Interviewer: The target is an ABM domain-containing protein from Actinomycetota: MIAIVSHAWLLDDDPNARADAYSRITADFEAVHATIAGYRGRRLLHGNDDPRHIVNIRFFDRVEDYDELVAHPDYATWIARLSEHIEPRDPQKEILTLLLATDR

The starting nanobody, numbered sequentially, is: QVQLQESGGGLVQAGGSLKLSCTASGLTSSIIFLGWFRQIARKKREFVASILLKNGKTNYLDSVKGRFIISRDDAKNTLYLQMNSLKPEDTAVYYCAALELSRSGSRIRIKLYWGQGTQVTVSS

Backbone model:
Amino acid sequence: MIAIVSHAWLLDDDPNARADAYSRITADFEAVHATIAGYRGRRLLHGNDDPRHIVNIRFFDRVEDYDELVAHPDYATWIARLSEHIEPRDPQKEILTLLLATDR
Amino acid sequence: QVQLQESGGGLVQAGGSLKLSCTASGLTSSIIFLGWFRQIARKKREFVASILLKNGKTNYLDSVKGRFIISRDDAKNTLYLQMNSLKPEDTAVYYCAALELSRSGSRIRIKLYWGQGTQVTVSS
Repeated sequence: MIAIVSHAWLLDDDPNARADAYSRITADFEAVHATIAGYRGRRLLHGNDDPRHIVNIRFFDRVEDYDELVAHPDYATWIARLSEHIEPRDPQKEILTLLLATDR
Repeated sequence: QVQLQESGGGLVQAGGSLKLSCTASGLTSSIIFLGWFRQIARKKREFVASILLKNGKTNYLDSVKGRFIISRDDAKNTLYLQMNSLKPEDTAVYYCAALELSRSGSRIRIKLYWGQGTQVTVSS
């Protein structure tokens, strides 16, 4: 299992409203992610010290499952909708191996 | 550097046809997707049609299936959208888009490039 960890920074005019919009847009596109058999969920996080900071963590069985997601025709629509709320800088995305997950 | 320029928009009667063109420059092997989006006034930008560059697979918004045809000419680096049986509801600014996806080790770069848009107006 792998994680895709993405960092983005919201536009500074109303970061809390931007975070809410980012979250709603992401929720609207969850059905697209759910069509990928190896998709295992997400954690969408908002910065406490920097209210512009967003961290999006998505879990997949394999990197090939992520490749299938980005090939989906609705993926570019999701990126376009999100891009209206974030600063125009290269997204920081990294592939990491999941070592441990514990639920409560 | 990826640059996209649309042309071919204009005013047309309902039931008519238009063909949009998008000239692309600076495309790299990391571009995985070429497509068309539209923005209807006071609405969200929405997907219209796409081609995956790996295998040539096309996809369409359900409401344009059978009316719109996406194609490309690799020799001219040009993407097309043939729009037939146009309806007033198709009135929008149409944008050409390219999606870059690349990896360097564990780092993923995703960038969406847009043209400036071309207006399509369909009169009743």

Designer: All structures and binding outcomes here are computed predictions, not measurements.

Interviewer: Binder Leu101 rests on target Val70, while binder Ser104 has no steady contact. How would L101Y/S104R fare?

Designer: Likely far better, so both changes stay. Tyr101 lies against target Tyr66, Asp67 and Val70 and hydrogen-bonds to Asp67, while binder Arg103 gains target Val63. Arg104 finds no steady partner, so I suspect the tyrosine, though it isn't isolated.

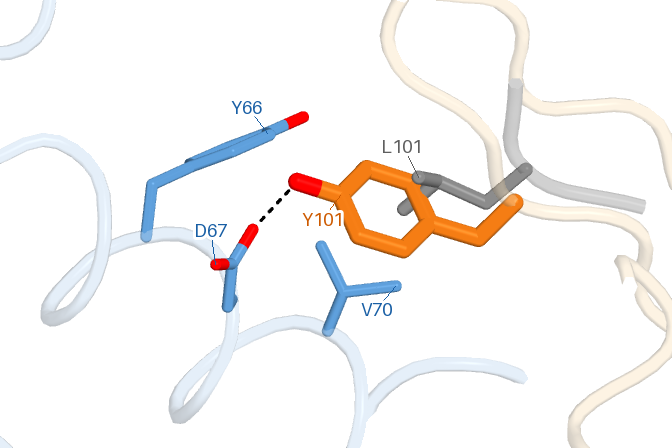
L101Y beside target Tyr66, Asp67 and Val70, with the old side chain gray, the new orange and target residues blue. In every panel, a dashed line is a polar contact in that particular model; a bond that most other predictions lack is treated as absent in the text.

Interviewer: Would L52K/Y101F/S106N/R109K improve on that? Besides Tyr101's contacts, Leu52 touches target Ala71, Ser106 pairs backbones with target Ile95, and Arg109 grazes target Asp90 and Pro91.

Designer: Probably not; it looks worse. Lys52 bonds to target Ala71's backbone and Asn106 keeps the pairing, but Phe101 lacks the hydroxyl that bonds to target Asp67, one possible cost.

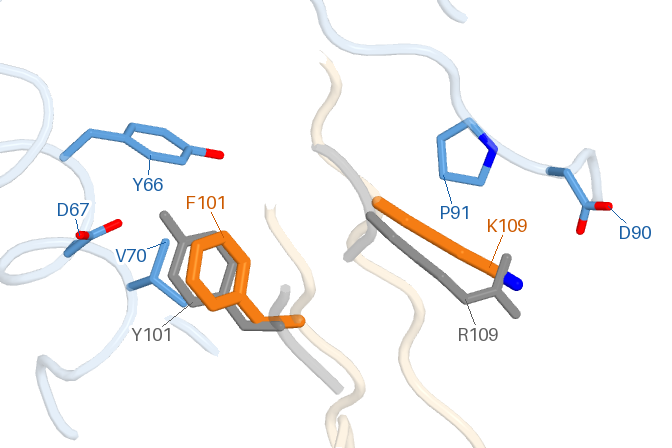
Y101F/R109K with target Tyr66, Asp67, Val70 and Asp90.

Interviewer: Leu52 meets target Ala71; Arg103 touches target Val63 and forms a salt bridge with Asp67. Would L52G/R103T leave binding unaffected?

Designer: No, predicted binding drops sharply against the best design so far. Neither new residue holds a steady contact, probably because both are too short.

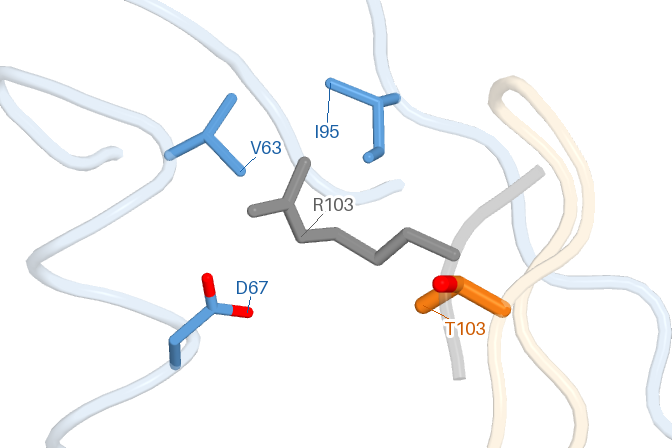
R103T with target Val63, Asp67 and Ile95.

Interviewer: Ile32 sits on target Val70, and Ile110 against target Tyr66, Tyr75 and Lys93. What's the verdict on I32E/I110N?

Designer: Unfavorable: weaker predicted binding. Glu32 only brushes target Ala71, while Asn110 hydrogen-bonds to both tyrosines. Those bonds may not repay the cost of burying a polar group in place of a hydrophobic one.

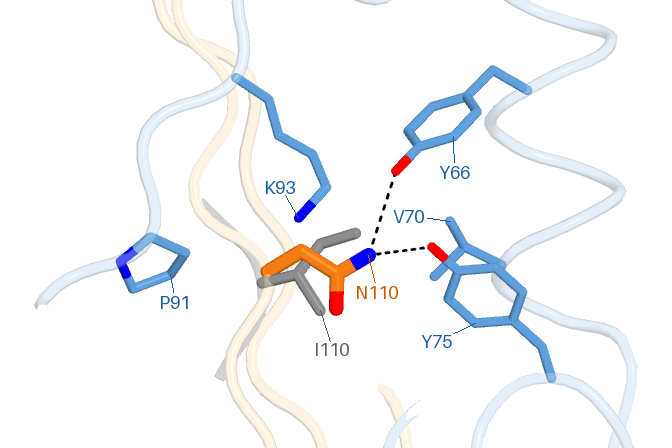
I110N with target Tyr66, Tyr75 and Lys93.

Interviewer: I only have budget for improvements. Does R103K/S106L/R107K/I108Y qualify? The arginines bridge to target Asp67 and Glu94, and Ser106 pairs with target Ile95. Ile108 nestles among target Ile4, Tyr66, Lys93 and Ile95, pairing backbones with Lys93.

Designer: It doesn't; predicted binding falls steeply. Lys103 keeps its bridge, but Lys107's bridge and Leu106's pairing are missing. Tyr108 touches target Val63 instead of Ile4, perhaps fitting the pocket poorly.

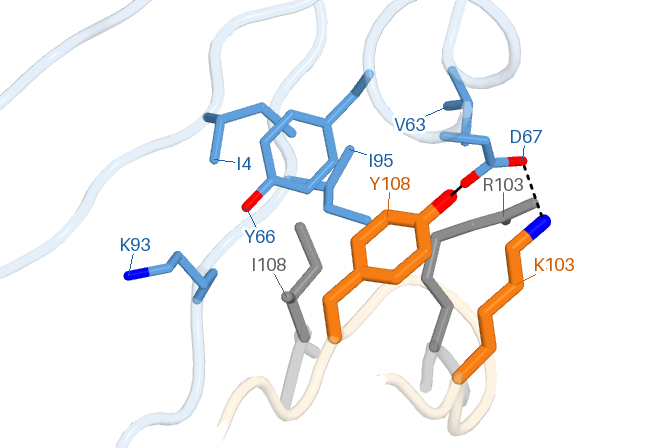
I108Y/R103K with target Ile4, Val63, Tyr66 and Asp67.

Interviewer: Phe33 leans on target Ala76, and Leu52 on target Ala71. How would F33L/L52I fare?

Designer: Likely worse than the best design so far. Both replacements merely skim the target, suggesting that hydrophobicity without the matching shape isn't enough.

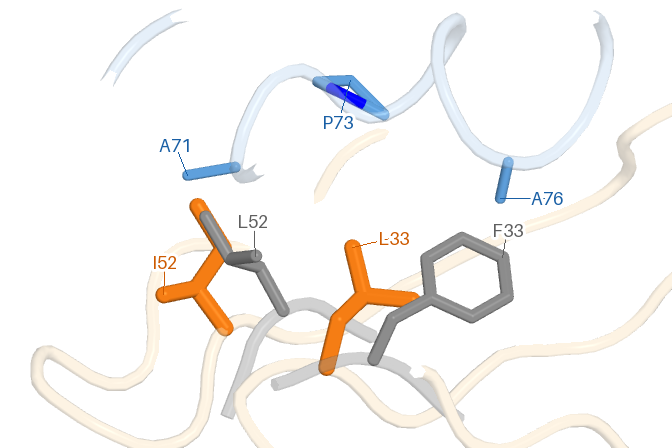
F33L/L52I with target Ala71, Pro73 and Ala76.

Interviewer: Would I108M/I110G help? Both isoleucines contact target Tyr66 and Lys93.

Designer: Probably not; it looks worse. Gly110 has almost no contact, the binder shifts, and the backbone bonds to target Lys93 and Ile95 disappear. These side chains may hold the CDR3 loop in register with the target strand.

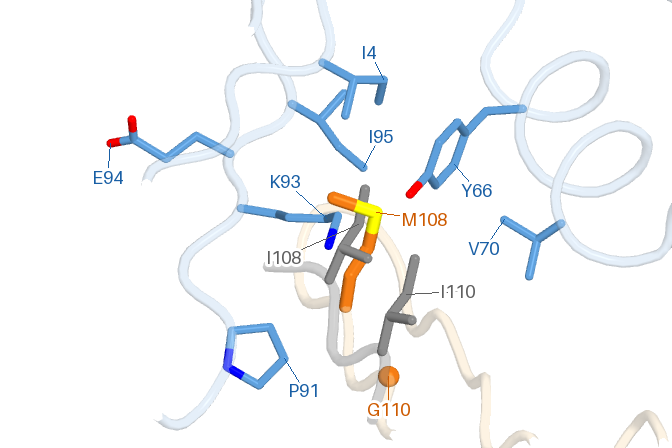
I108M/I110G with target Ile4, Tyr66, Lys93 and Ile95.

Interviewer: Arg103 engages target Val63 and Asp67; Ile110 engages target Tyr66, Tyr75 and Lys93. Would R103Y/I110V leave binding unaffected?

Designer: Yes, essentially, in the prediction, so it isn't adopted. Tyr103 keeps target Val63, Val110 keeps target Lys93, and binder Ser106 gains a hydrogen bond to target Glu94. The salt bridge seems dispensable in this combination.

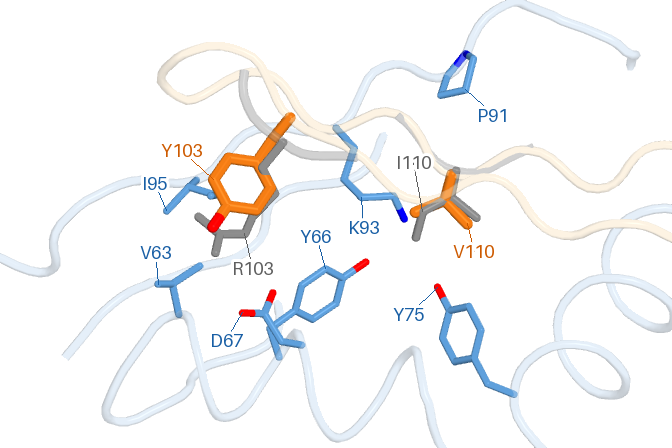
I110V/R103Y with target Val63, Asp67, Tyr75 and Lys93.

Interviewer: What's the verdict on S106G/I108Q? Ser106 lies along target Ile95, and Ile108 fills the pocket by target Ile4.

Designer: Unfavorable: weaker computed binding. Gly106 retains its backbone bond. Gln108 hydrogen-bonds to target Tyr66 but loses Ile4, Ile95 and the Lys93 pairing, suggesting the pocket prefers a nonpolar occupant.

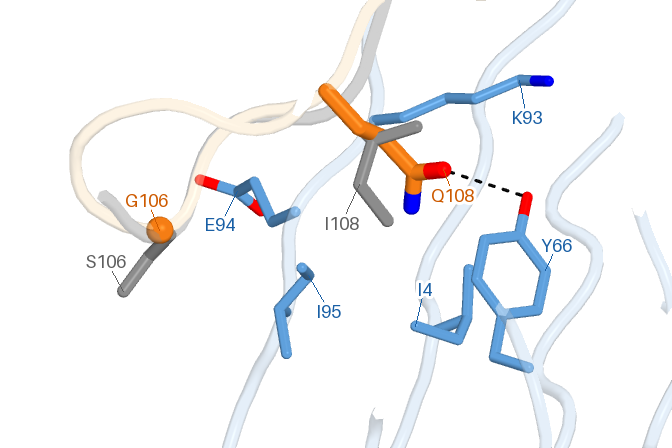
I108Q/S106G with target Ile4, Tyr66, Lys93 and Ile95.

Interviewer: Ile32 touches target Val70, and Ser106 target Ile95. Does I32W/S106I earn a place in my budget?

Designer: It doesn't; expected binding goes down. Trp32 spreads across target Asp67, Val70 and Ala71, while Ile106 keeps only the backbone bond to target Ile95. The contacts don't clearly explain the loss.

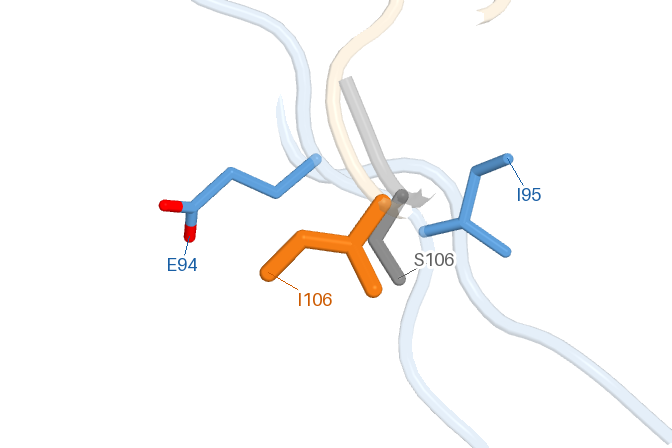
S106I with target Glu94 and Ile95.

Interviewer: How would R103T/R107Y fare, replacing the arginines that bridge to target Asp67 and Glu94?

Designer: Likely worse. Thr103 hardly reaches the target, and Tyr107 rests on target Glu94 without pairing charges. Losing both bridges along with the target Val63 contact plausibly accounts for it.

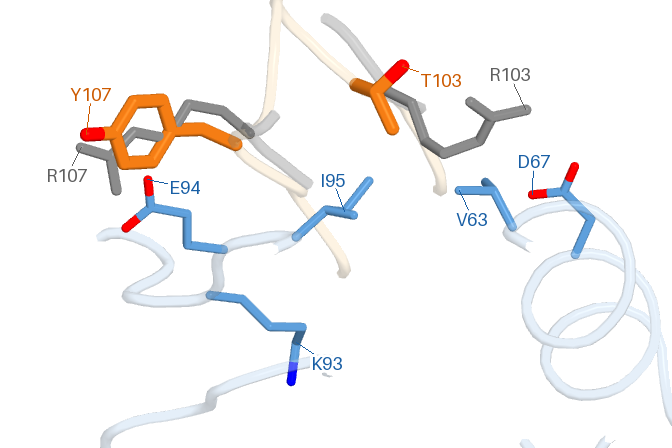
R103T/R107Y with target Val63, Asp67 and Glu94.

Interviewer: Would I32L/I108M make the binder better? Ile32 meets target Val70, and Ile108 target Ile4, Tyr66, Lys93 and Ile95.

Designer: Probably not; it looks far worse. Yet Leu32 adds target Ala71 and Met108 keeps the same partners, so contacts don't explain this round. Methionine's greater flexibility is one guess.

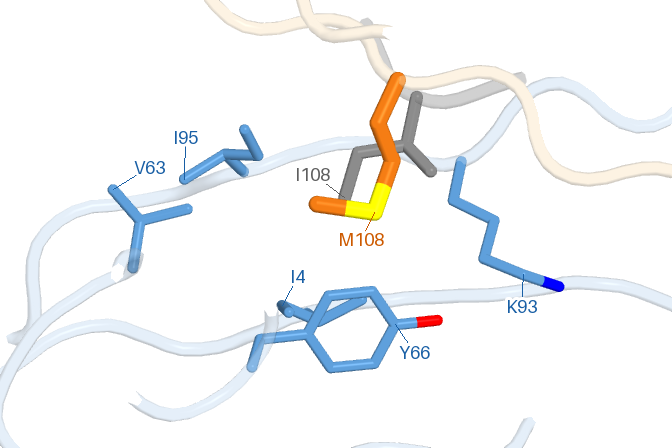
I108M with target Ile4, Tyr66, Lys93 and Ile95.

Interviewer: With Ile32 on target Val70 and Phe33 on target Ala76, would I32V/F33R leave binding unaffected?

Designer: No, predicted binding rises, making this the best design so far. Val32 has no steady contact, but Arg33 hydrogen-bonds to target Ala71's backbone. Arginine may suit an exposed carbonyl at that helix end, though either change could contribute.

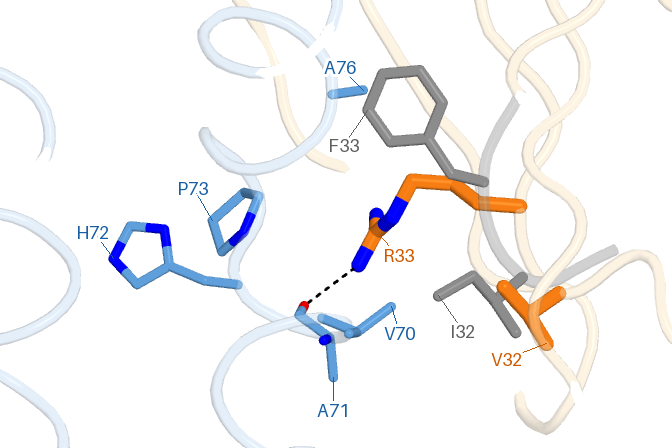
F33R/I32V with target Val70, Ala71 and Ala76.

Interviewer: Arg103 still holds target Val63 and Asp67, while Arg109 now bridges to target Asp90 and touches Pro91. What's the verdict on R103N/R109M?

Designer: Unfavorable: much weaker predicted binding. No reliable arrangement of the complex emerges, so I can only speculate that removing two charges facing target aspartates hurts.

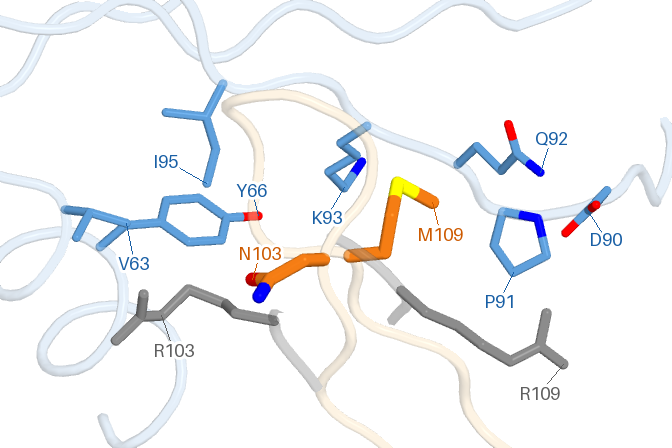
R103N/R109M laid onto the earlier design's pose, with target Val63, Asp90 and Pro91.

Interviewer: Does N59S/Y101D/R103M/G105S qualify for my budget? Asn59 touches target Pro73, Tyr101 and Arg103 share target Asp67, and Gly105 grazes target Ile95.

Designer: It doesn't; computed binding drops heavily, and the binder's placement is too uncertain to read contacts. Asp101 might repel target Asp67, but it is one change among four.

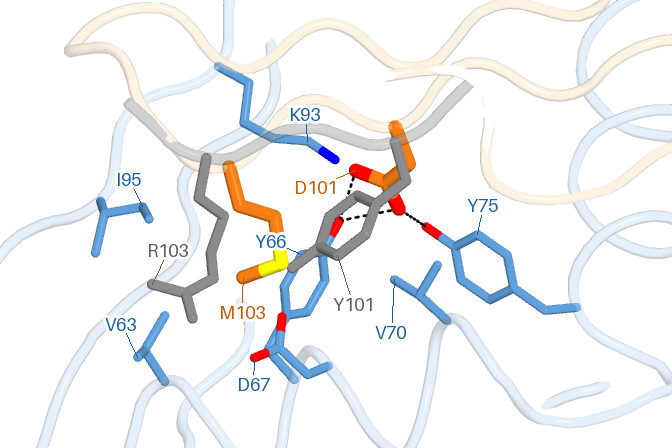
Y101D/R103M with target Val63, Tyr66, Asp67 and Val70.

Interviewer: How would L99V/S106E/R107I/R109I fare? Leu99 touches target Tyr75, Ser106 pairs with target Ile95, Arg107 skims that strand, and Arg109 bridges to target Asp90.

Designer: Likely far worse, with no trustworthy placement. Removing two arginines and adding glutamate may make the loop a poor match for target Asp90 and Glu94.

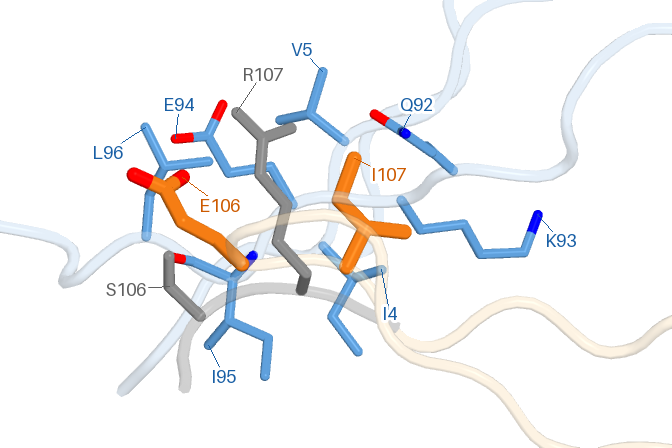
S106E/R107I laid onto the earlier design's pose, with target Lys93, Glu94 and Ile95.

Interviewer: Would S30N/Y101R/R103Y/K111S help? Ser30 has no steady contact, Tyr101 and Arg103 both engage target Asp67, and Lys111 rests on target Pro91.

Designer: Probably, yes, and the changes stay. Arg101 takes over the salt bridge to target Asp67 and touches Val70. Tyr103 hydrogen-bonds to that same aspartate and lies against target Val63 and Ile95. Asn30 and Ser111 make no steady contact, so the swap is a plausible cause, though not isolated.

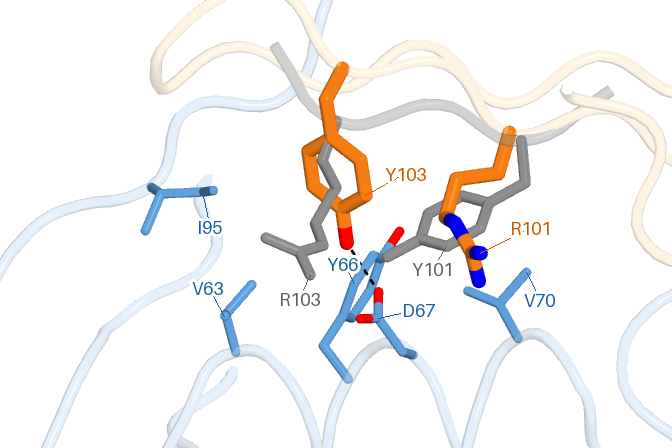
R103Y/Y101R with target Val63, Asp67, Val70 and Ile95.

Interviewer: Which design comes out best overall?

Designer: The one carrying S30N/I32V/F33R/L101R/R103Y/S104R/K111S, predicted to bind far better than the start, with a confidently modelled interface: QVQLQESGGGLVQAGGSLKLSCTASGLTSNIVRLGWFRQIARKKREFVASILLKNGKTNYLDSVKGRFIISRDDAKNTLYLQMNSLKPEDTAVYYCAALERSYRGSRIRISLYWGQGTQVTVSS

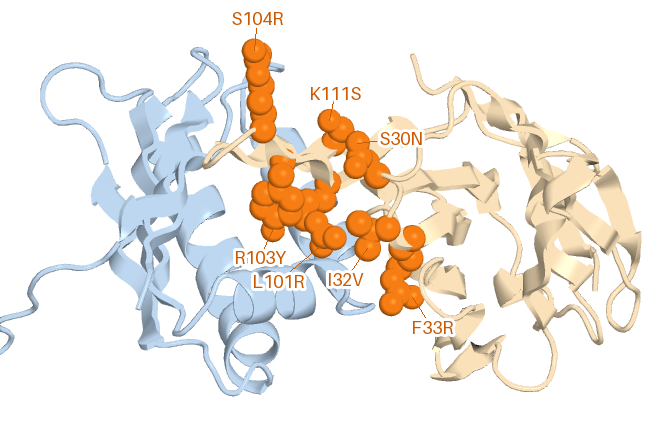
The whole final complex, target pale blue and binder pale orange, with side chains that differ from the start as orange spheres.

Interviewer: What does this target want from a binder?

Designer: The predictions favor a CDR3 that pairs backbones with the target strand, binder Ser106 with target Ile95 and binder Ile108 with target Lys93. They favor branched hydrophobic side chains at binder positions 108 and 110, against target Tyr66 and Tyr75. Binder Phe37, Leu99, Leu112 and Trp114 cover the target helix from Tyr75 to Ala80.

Around that core, they favor arginine and tyrosine at binder positions 101 and 103, both engaging target Asp67, with binder Arg109 facing target Asp90 and binder Arg33 and Leu52 at target Ala71.

They disfavor variants with polar residues at binder positions 108 or 110, methionine at 108, short side chains at 103, or a more acidic CDR3. Since every round combines changes, each single-position preference remains an inference.